Mutational analysis of a minibinder against a Bifidobacterium phage protein

The target is a phage protein from Bifidobacterium, possibly a single domain of it: MSVFNPPVHPVRTEETLLPLLRGEYPDVSFGSVRNSDDPPRECVLVGDPQGLATPVTQWVRVRLTVIVRRDDGSGDFAAEQHLAADIIRTITMQGCRPPIVSAKLDAGPMRLADGDASPIYCYAVLLMQAAVS

The starting design is a minibinder of 76 residues: SKEEYIIKILKIMIKLAKIVKKVMSEESAEKIINLIKIFLDFLASGGGTEEDYRFFYRLFEKLYEKAKEKEKEKNQ

Predicted starting complex, target first:
């Protein structure tokens, strides 16, 4: 199984979103890197800057990876899809607070796997506009 | 107060709208107008705090400063 392990510091969008999501979903493990303990419900958020929208704001693609594991360790895609949809709705309705000025769903939620041995996960991308620092 | 920041933002937005049409491409101007619309939707929501409006004020202040720099370059 592979999870994105970004080599750089978390993007400001992640810093805004993670506390909101942890408060709204206390039974879900949220982070910017994969949790090695394989928790039963997990969401990995990674922000990728995409260049300036205006001289003072930038586009950021925020990639979501949602994993819901059954007792045998396999991915439960129906549960993953439901959870991903809830998280996307929460972000688009409540997550546009400074420095994030807008957010919309850009891709997914969709079924993915990193290989035969990995659990199936639900993947989505949000396109955000956020202030440059 | 948040009302003071809102007034400051609106004043900057008027100045910005005038200068952007003069010094920026249609594409850049459209993106800035969209950012203005984003703020106006936020204002209409009624949910903002003073800290939120201070953030938007500083954002539009920086944008106006950059537009003024570009205006000086074109006027020389």
């Amino acid at each position: 199984m592979s999870v994105f392990n970004p080599p750089v510091h978390p993007v400001r969008t992640e810093e805004t979103l993670l506390p909101l999501l942890r408060g709204e979903y206390p039974d879900v493990s949220f982070g910017s890197v994969r949790n090695s303990d394989d928790p039963p419900r997990e969401c990995v958020l990674v922000g990728d800057p995409q260049g300036l929208a205006t001289p003072v704001t930038q586009w950021v693609r925020v990639r979501l990876t949602v994993i819901v594991r059954r007792d045998d360790g396999s991915g439960d895609f129906a549960a993953e899809q439901h959870l991903a949809a809830d998280i996307i709705r929460t972000i688009t309705m409540q997550g546009c607070r400074p420095p994030i000025v807008s957010a919309k769903l850009d891709a997914g939620p969709m079924r993915l796997a990193d290989g035969d041995a990995s659990p199936i996960y639900c993947y989505a991308v949000l396109l955000m506009q956020a202030a440059v620092s | 107060s948040k009302e003071e920041y809102i007034i400051k933002i609106l004043k900057i937005m008027i100045k910005l709208a005038k200068i952007v049409k003069k010094v920026m491409s249609e594409e850049s101007a459209e993106k800035i107008i969209n950012l203005i619309k984003i703020f106006l939707d936020f204002l209409a929501s009624g949910g903002g705090t003073e800290e939120d409006y201070r953030f938007f004020y500083r954002l539009f202040e920086k944008l106006y400063e950059k537009a003024k720099e570009k205006e000086k370059e074109k006027n020389q």

All structures and effects on binding described here are computed, and none is measured.

The first round changes the binder from S to E at position 45, in helix 2, where serine has no lasting contact with the target. The mutation is predicted to be neutral. Glutamate makes no lasting contact either, which probably explains the result. The starting design remains the template, the best design so far and the basis for the next mutation.

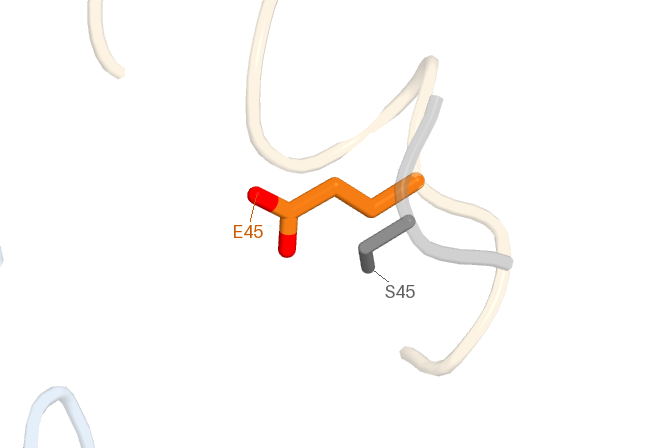
S to E at position 45, with the old side chain gray and the new one orange; target residues, blue in close-ups, are too distant to appear here. The close-ups each come from a single predicted structure, whose polar contacts are dashed; some don't hold up in repeat predictions, and the text doesn't count them.

Round 2 changes L to M at position 63, in helix 3, where leucine rests against target P55 and V56. Predicted binding is reduced, and leucine stays. Methionine reaches the same residues, but helix 2 engages differently: binder K31 gains target T54 and P55, while binder I32 loses T54 and binder L35 loses T57. Side-chain shape at position 63 may therefore influence how the whole binder sits.

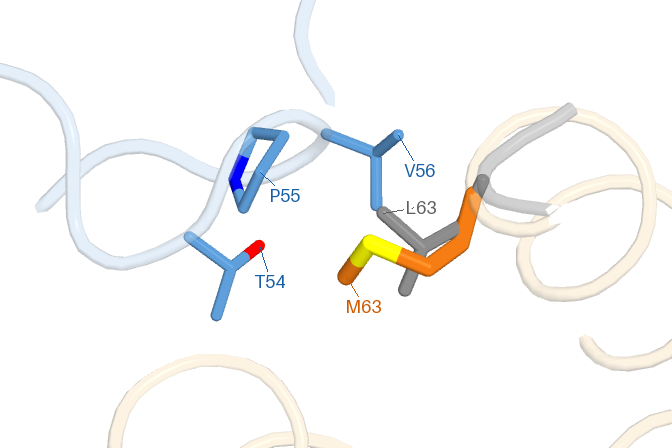
L to M at position 63 beside target T54, P55 and V56, with the old binder superposed on the new pose.

Round 3 changes K to N at position 31, in helix 2, where lysine only grazes target A53 and T54. This is predicted to strengthen binding, and the variant becomes the template. Asparagine lies against A53 and forms a hydrogen bond to its backbone. A short amide probably suits this exposed main chain better than a long, flexible, charged side chain.

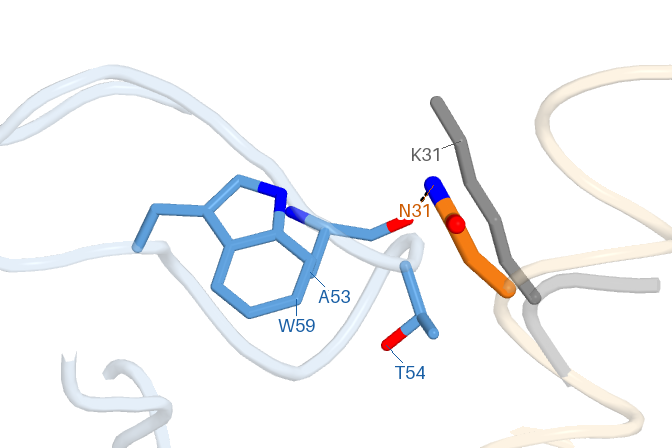
K to N at position 31, with target A53, T54 and W59.

Round 4 changes L to N at position 59, a helix 3 site in contact with target V56, T57 and A131. The mutation is predicted to be strongly deleterious and is discarded. The binder can no longer be placed reliably on the target. Asparagine is close to leucine in size, so the likely cost is burying a polar amide against a largely nonpolar surface.

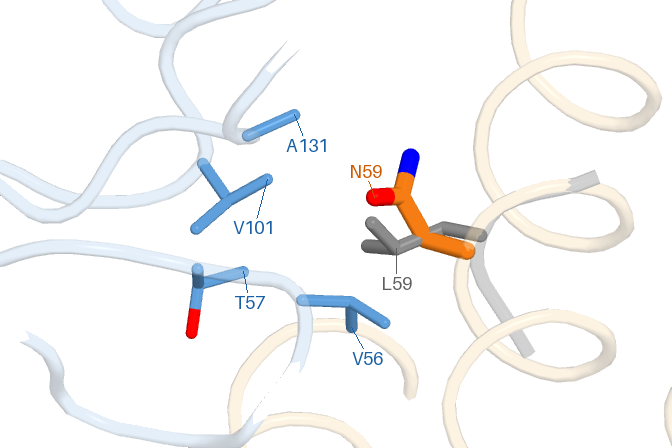
L to N at position 59 near target V56, T57, V101 and A131, with the variant superposed on the earlier design's pose.

Round 5 combines L to T at position 59 with L to V at position 63. The first leucine touches target V56, T57 and A131, and the second P55 and V56. Predicted binding is greatly reduced, so both leucines remain. No dependable model of the complex emerges. The shorter, beta-branched side chains may fail to reach the target, although their effects cannot be separated.

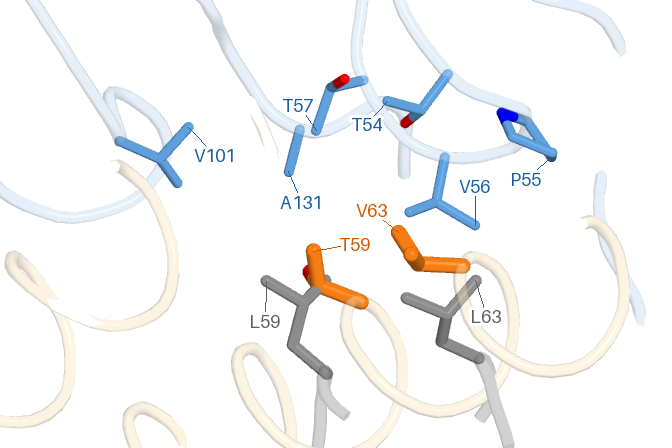
L to T at position 59 and L to V at position 63, with target T54 to T57, V101 and A131.

Round 6 changes I to F at position 32, in helix 2, where isoleucine sits against target T54. This is predicted to weaken binding greatly, and the template stands. Despite its greater size, phenylalanine hardly reaches T54, suggesting that the rigid ring cannot use the space that isoleucine fills.

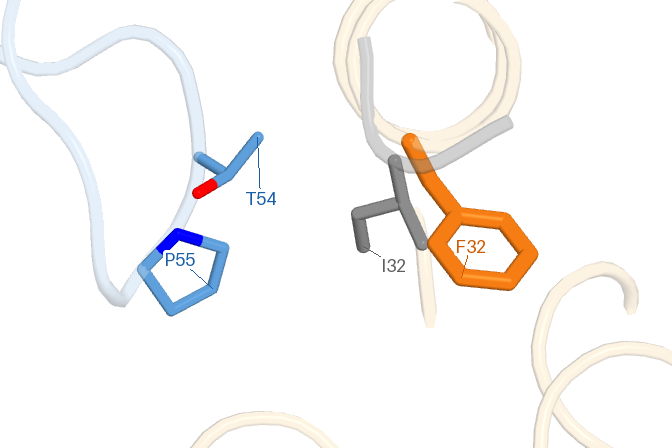
I to F at position 32, with target T54 and P55.

Round 7 pairs L to M at position 35, in helix 2, with L to F at position 59. Both leucines touch target T57, and the latter also V56 and A131. The pair is predicted to be strongly deleterious and is dropped. The binder's placement becomes uncertain. Crowding around T57 is plausible, but neither mutation can be blamed individually.

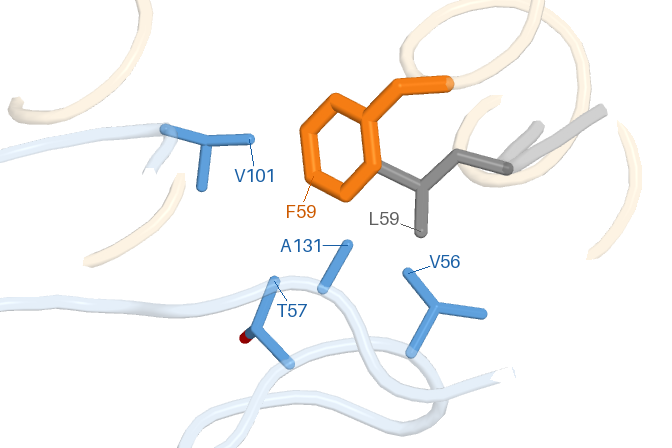
L to F at position 59, with target V56, T57, V101 and A131.

Round 8 changes L to I at position 63, where leucine contacts target P55 and V56. Predicted binding is sharply reduced, and leucine is retained. Isoleucine keeps V56 but loses P55; elsewhere, binder K62 gains target V56 and binder I38 loses target V101. As with methionine, being nonpolar is not enough, and leucine's particular reach and branching appear to matter.

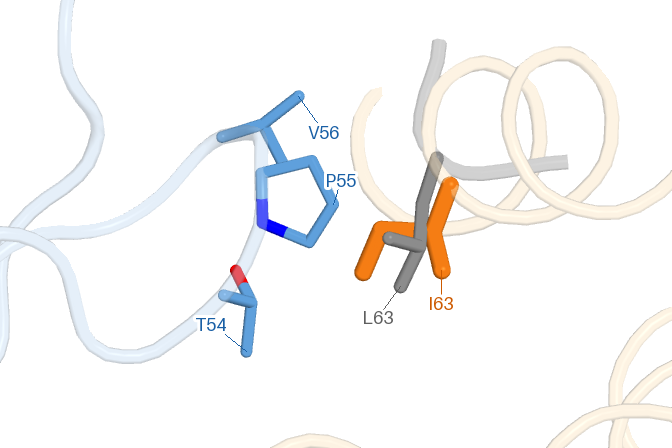
L to I at position 63, with target T54, P55 and V56.

Round 9 changes L to Y at position 35, where leucine lies against target T57. The mutation is predicted to weaken binding severely and is not kept. No reliable bound arrangement is found, perhaps because the bulky phenol ring does not fit between helix 2 and the target.

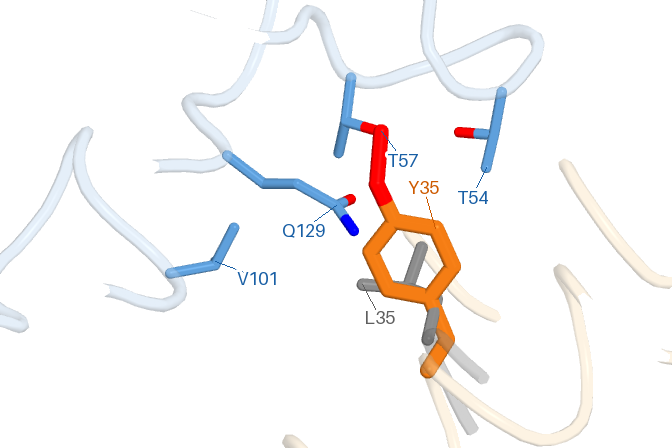
L to Y at position 35, with target T54, T57, V101 and Q129.

Round 10 combines S to P at position 25, in a loop, with S to I at position 28, in helix 2. The first serine has no persistent target contact, and the second just brushes target P55. Predicted binding is improved, and both mutations enter the template. Isoleucine settles against the P55 ring, while the new proline makes no steady contact. Added nonpolar contact, a stiffer loop, or both could be responsible.

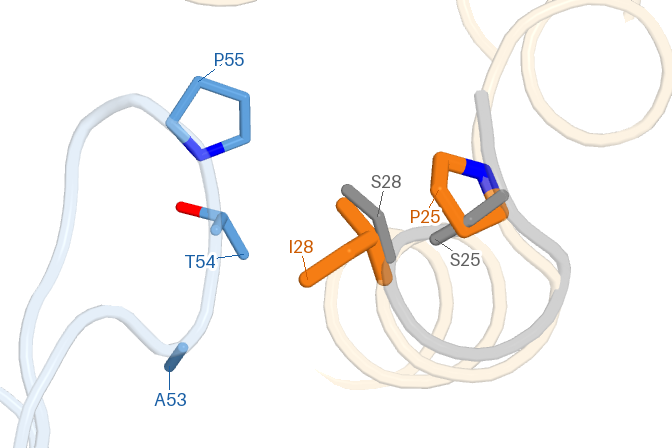
S to I at position 28 and S to P at position 25, with target A53, T54 and P55.

Round 11 changes D to Q at position 52, in helix 3. This aspartate forms a salt bridge with target R97 in the starting design, but in the current template it only skims target P98. The mutation is predicted to be beneficial and is carried forward. Glutamine hydrogen-bonds to the backbone of target C96 and lies along R97. Binder E51 gains target P98 and binder F55 gains I100, while binder F56 loses V101. The longer side chain, which can also donate a hydrogen bond, probably suits this loop better.

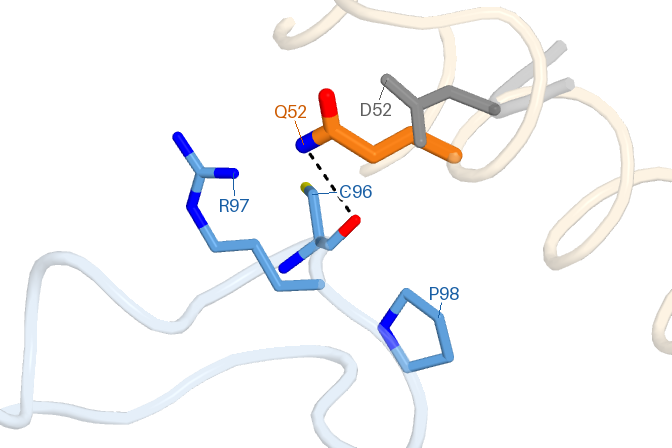
D to Q at position 52, with target C96, R97 and P98.

Round 12 changes A to S at position 17, a helix 1 site without sustained target contact. Predicted binding is essentially unchanged, and alanine stays. Serine is likewise outside the interface. Binder Q52 no longer rests on target R97, nor binder K66 on target V56, which suggests that these contacts contribute little.

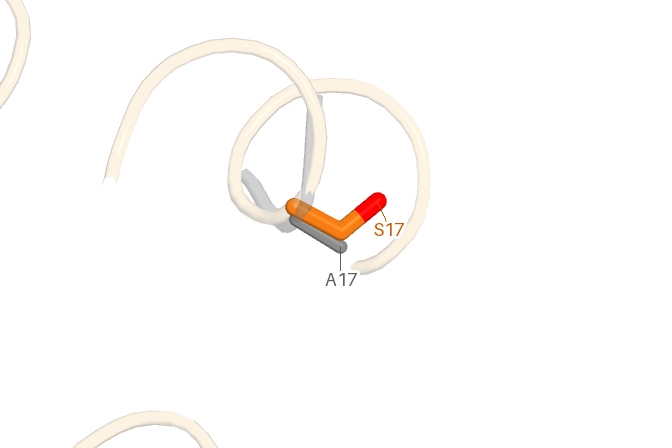
A to S at position 17, with no target residue near enough to be drawn.

Round 13 changes N to F at position 31, where asparagine touches target A53 and bonds to its backbone. This is predicted to be highly deleterious, and asparagine is kept. Phenylalanine contacts target A53 and W59 but cannot form the hydrogen bond, and binder L35, F42 and E51 lose target V101, C96 and P98, respectively. Since lysine also lacks that bond, the result supports its role in positioning the binder.

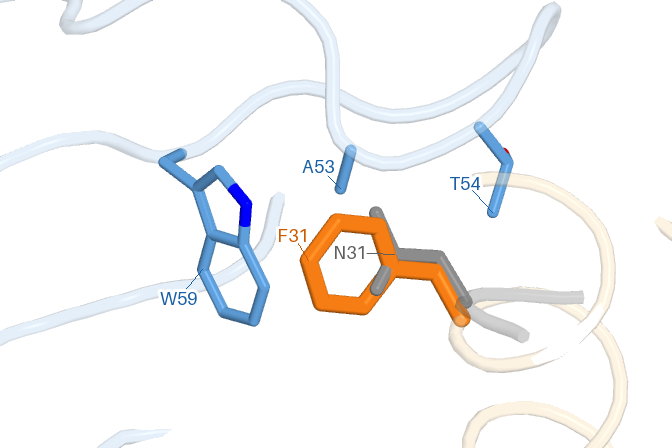
N to F at position 31, with target A53, T54 and W59.

Round 14 changes F to Y at position 42, in helix 2, where the ring meets target C96. The added hydroxyl is predicted to weaken binding, so the template is unaltered. Tyrosine still meets C96, but binder L35 and I38 lose target V101, and binder E51 loses P98. Binder I38, Q52 and F56 gain target S102, P98 and V101, respectively. Accommodating the polar group may force a less favorable packing.

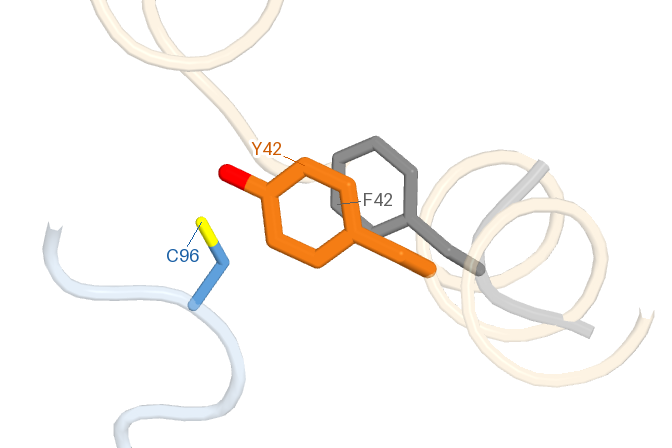
F to Y at position 42, with target C96.

Round 15 changes K to L at position 62, in helix 3, where lysine makes only glancing contact with target V56. The mutation is predicted to be neutral and is not adopted. Leucine does rest against V56, but this contact may be too peripheral to matter.

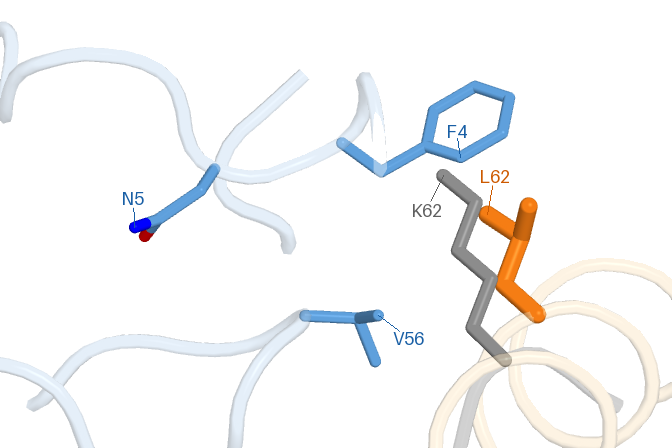
K to L at position 62, with target F4, N5 and V56.

Round 16 changes I to M at position 28, where isoleucine leans on target P55. Predicted binding is about the same, and isoleucine remains. Methionine touches both T54 and P55, so this site seems to accept nonpolar side chains of different shapes.

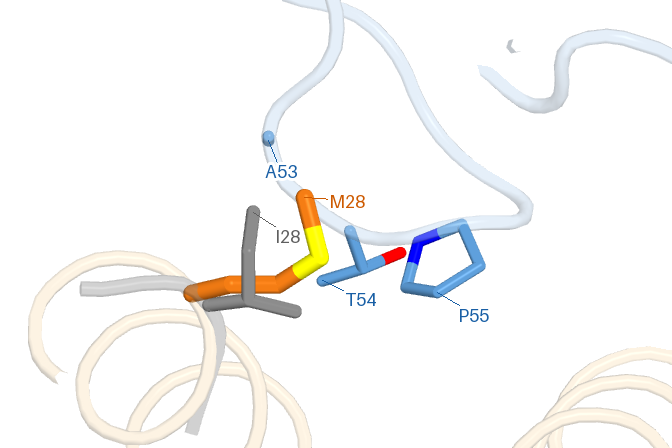
I to M at position 28, with target A53, T54 and P55.

Round 17 changes F to Q at position 55, in helix 3, where the ring contacts target P98, P99, I100, V101 and A131. Predicted binding is greatly reduced, and phenylalanine is retained. The variant has no trustworthy bound model, probably because a polar amide cannot replace a broad ring on this hydrophobic patch.

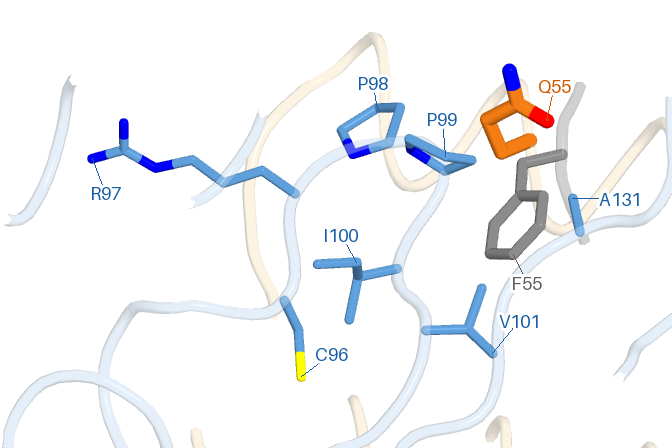
F to Q at position 55, with target C96 to V101 and A131.

The best design is the template established in round 11, carrying P25, I28, N31 and Q52, and its predicted binding is much improved over the start. Its sequence is: SKEEYIIKILKIMIKLAKIVKKVMPEEIAENIINLIKIFLDFLASGGGTEEQYRFFYRLFEKLYEKAKEKEKEKNQ

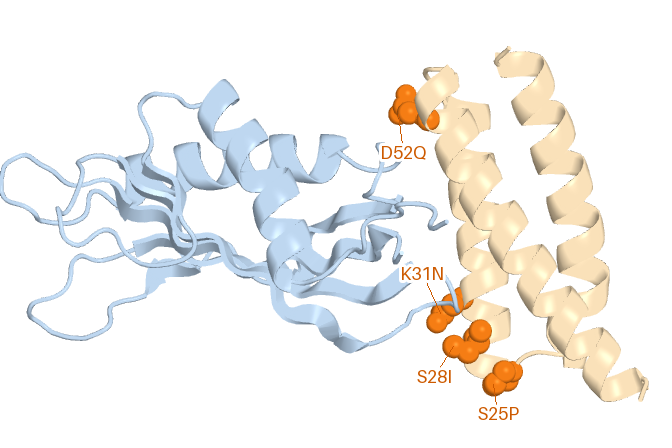
The final complex, with the target pale blue, the binder pale orange, and side chains that differ from the start as orange spheres.

The predictions favor a binder whose helices 2 and 3 present closely fitted nonpolar side chains to the target. Binder F55 covers target P98 to V101 and A131, with binder L35 and I38 also on V101 and binder F42 on C96. Along target T54 to V56, the preferred binder residues are isoleucine at position 32 and leucine at positions 59 and 63. Position 28 accepts isoleucine or methionine, both examined only alongside proline at 25. Flanking this core, the predictions favor amides that hydrogen-bond to the target backbone: binder N31 to A53 and binder Q52 to C96.

The predictions disfavor aromatic rings at binder positions 31, 32 and 35, polar replacements at 55 and 59, tyrosine at 42, and even methionine or isoleucine at 63. The mutations tried at 17, 45 and 62 make little difference, and an extra contact does not by itself improve predicted binding.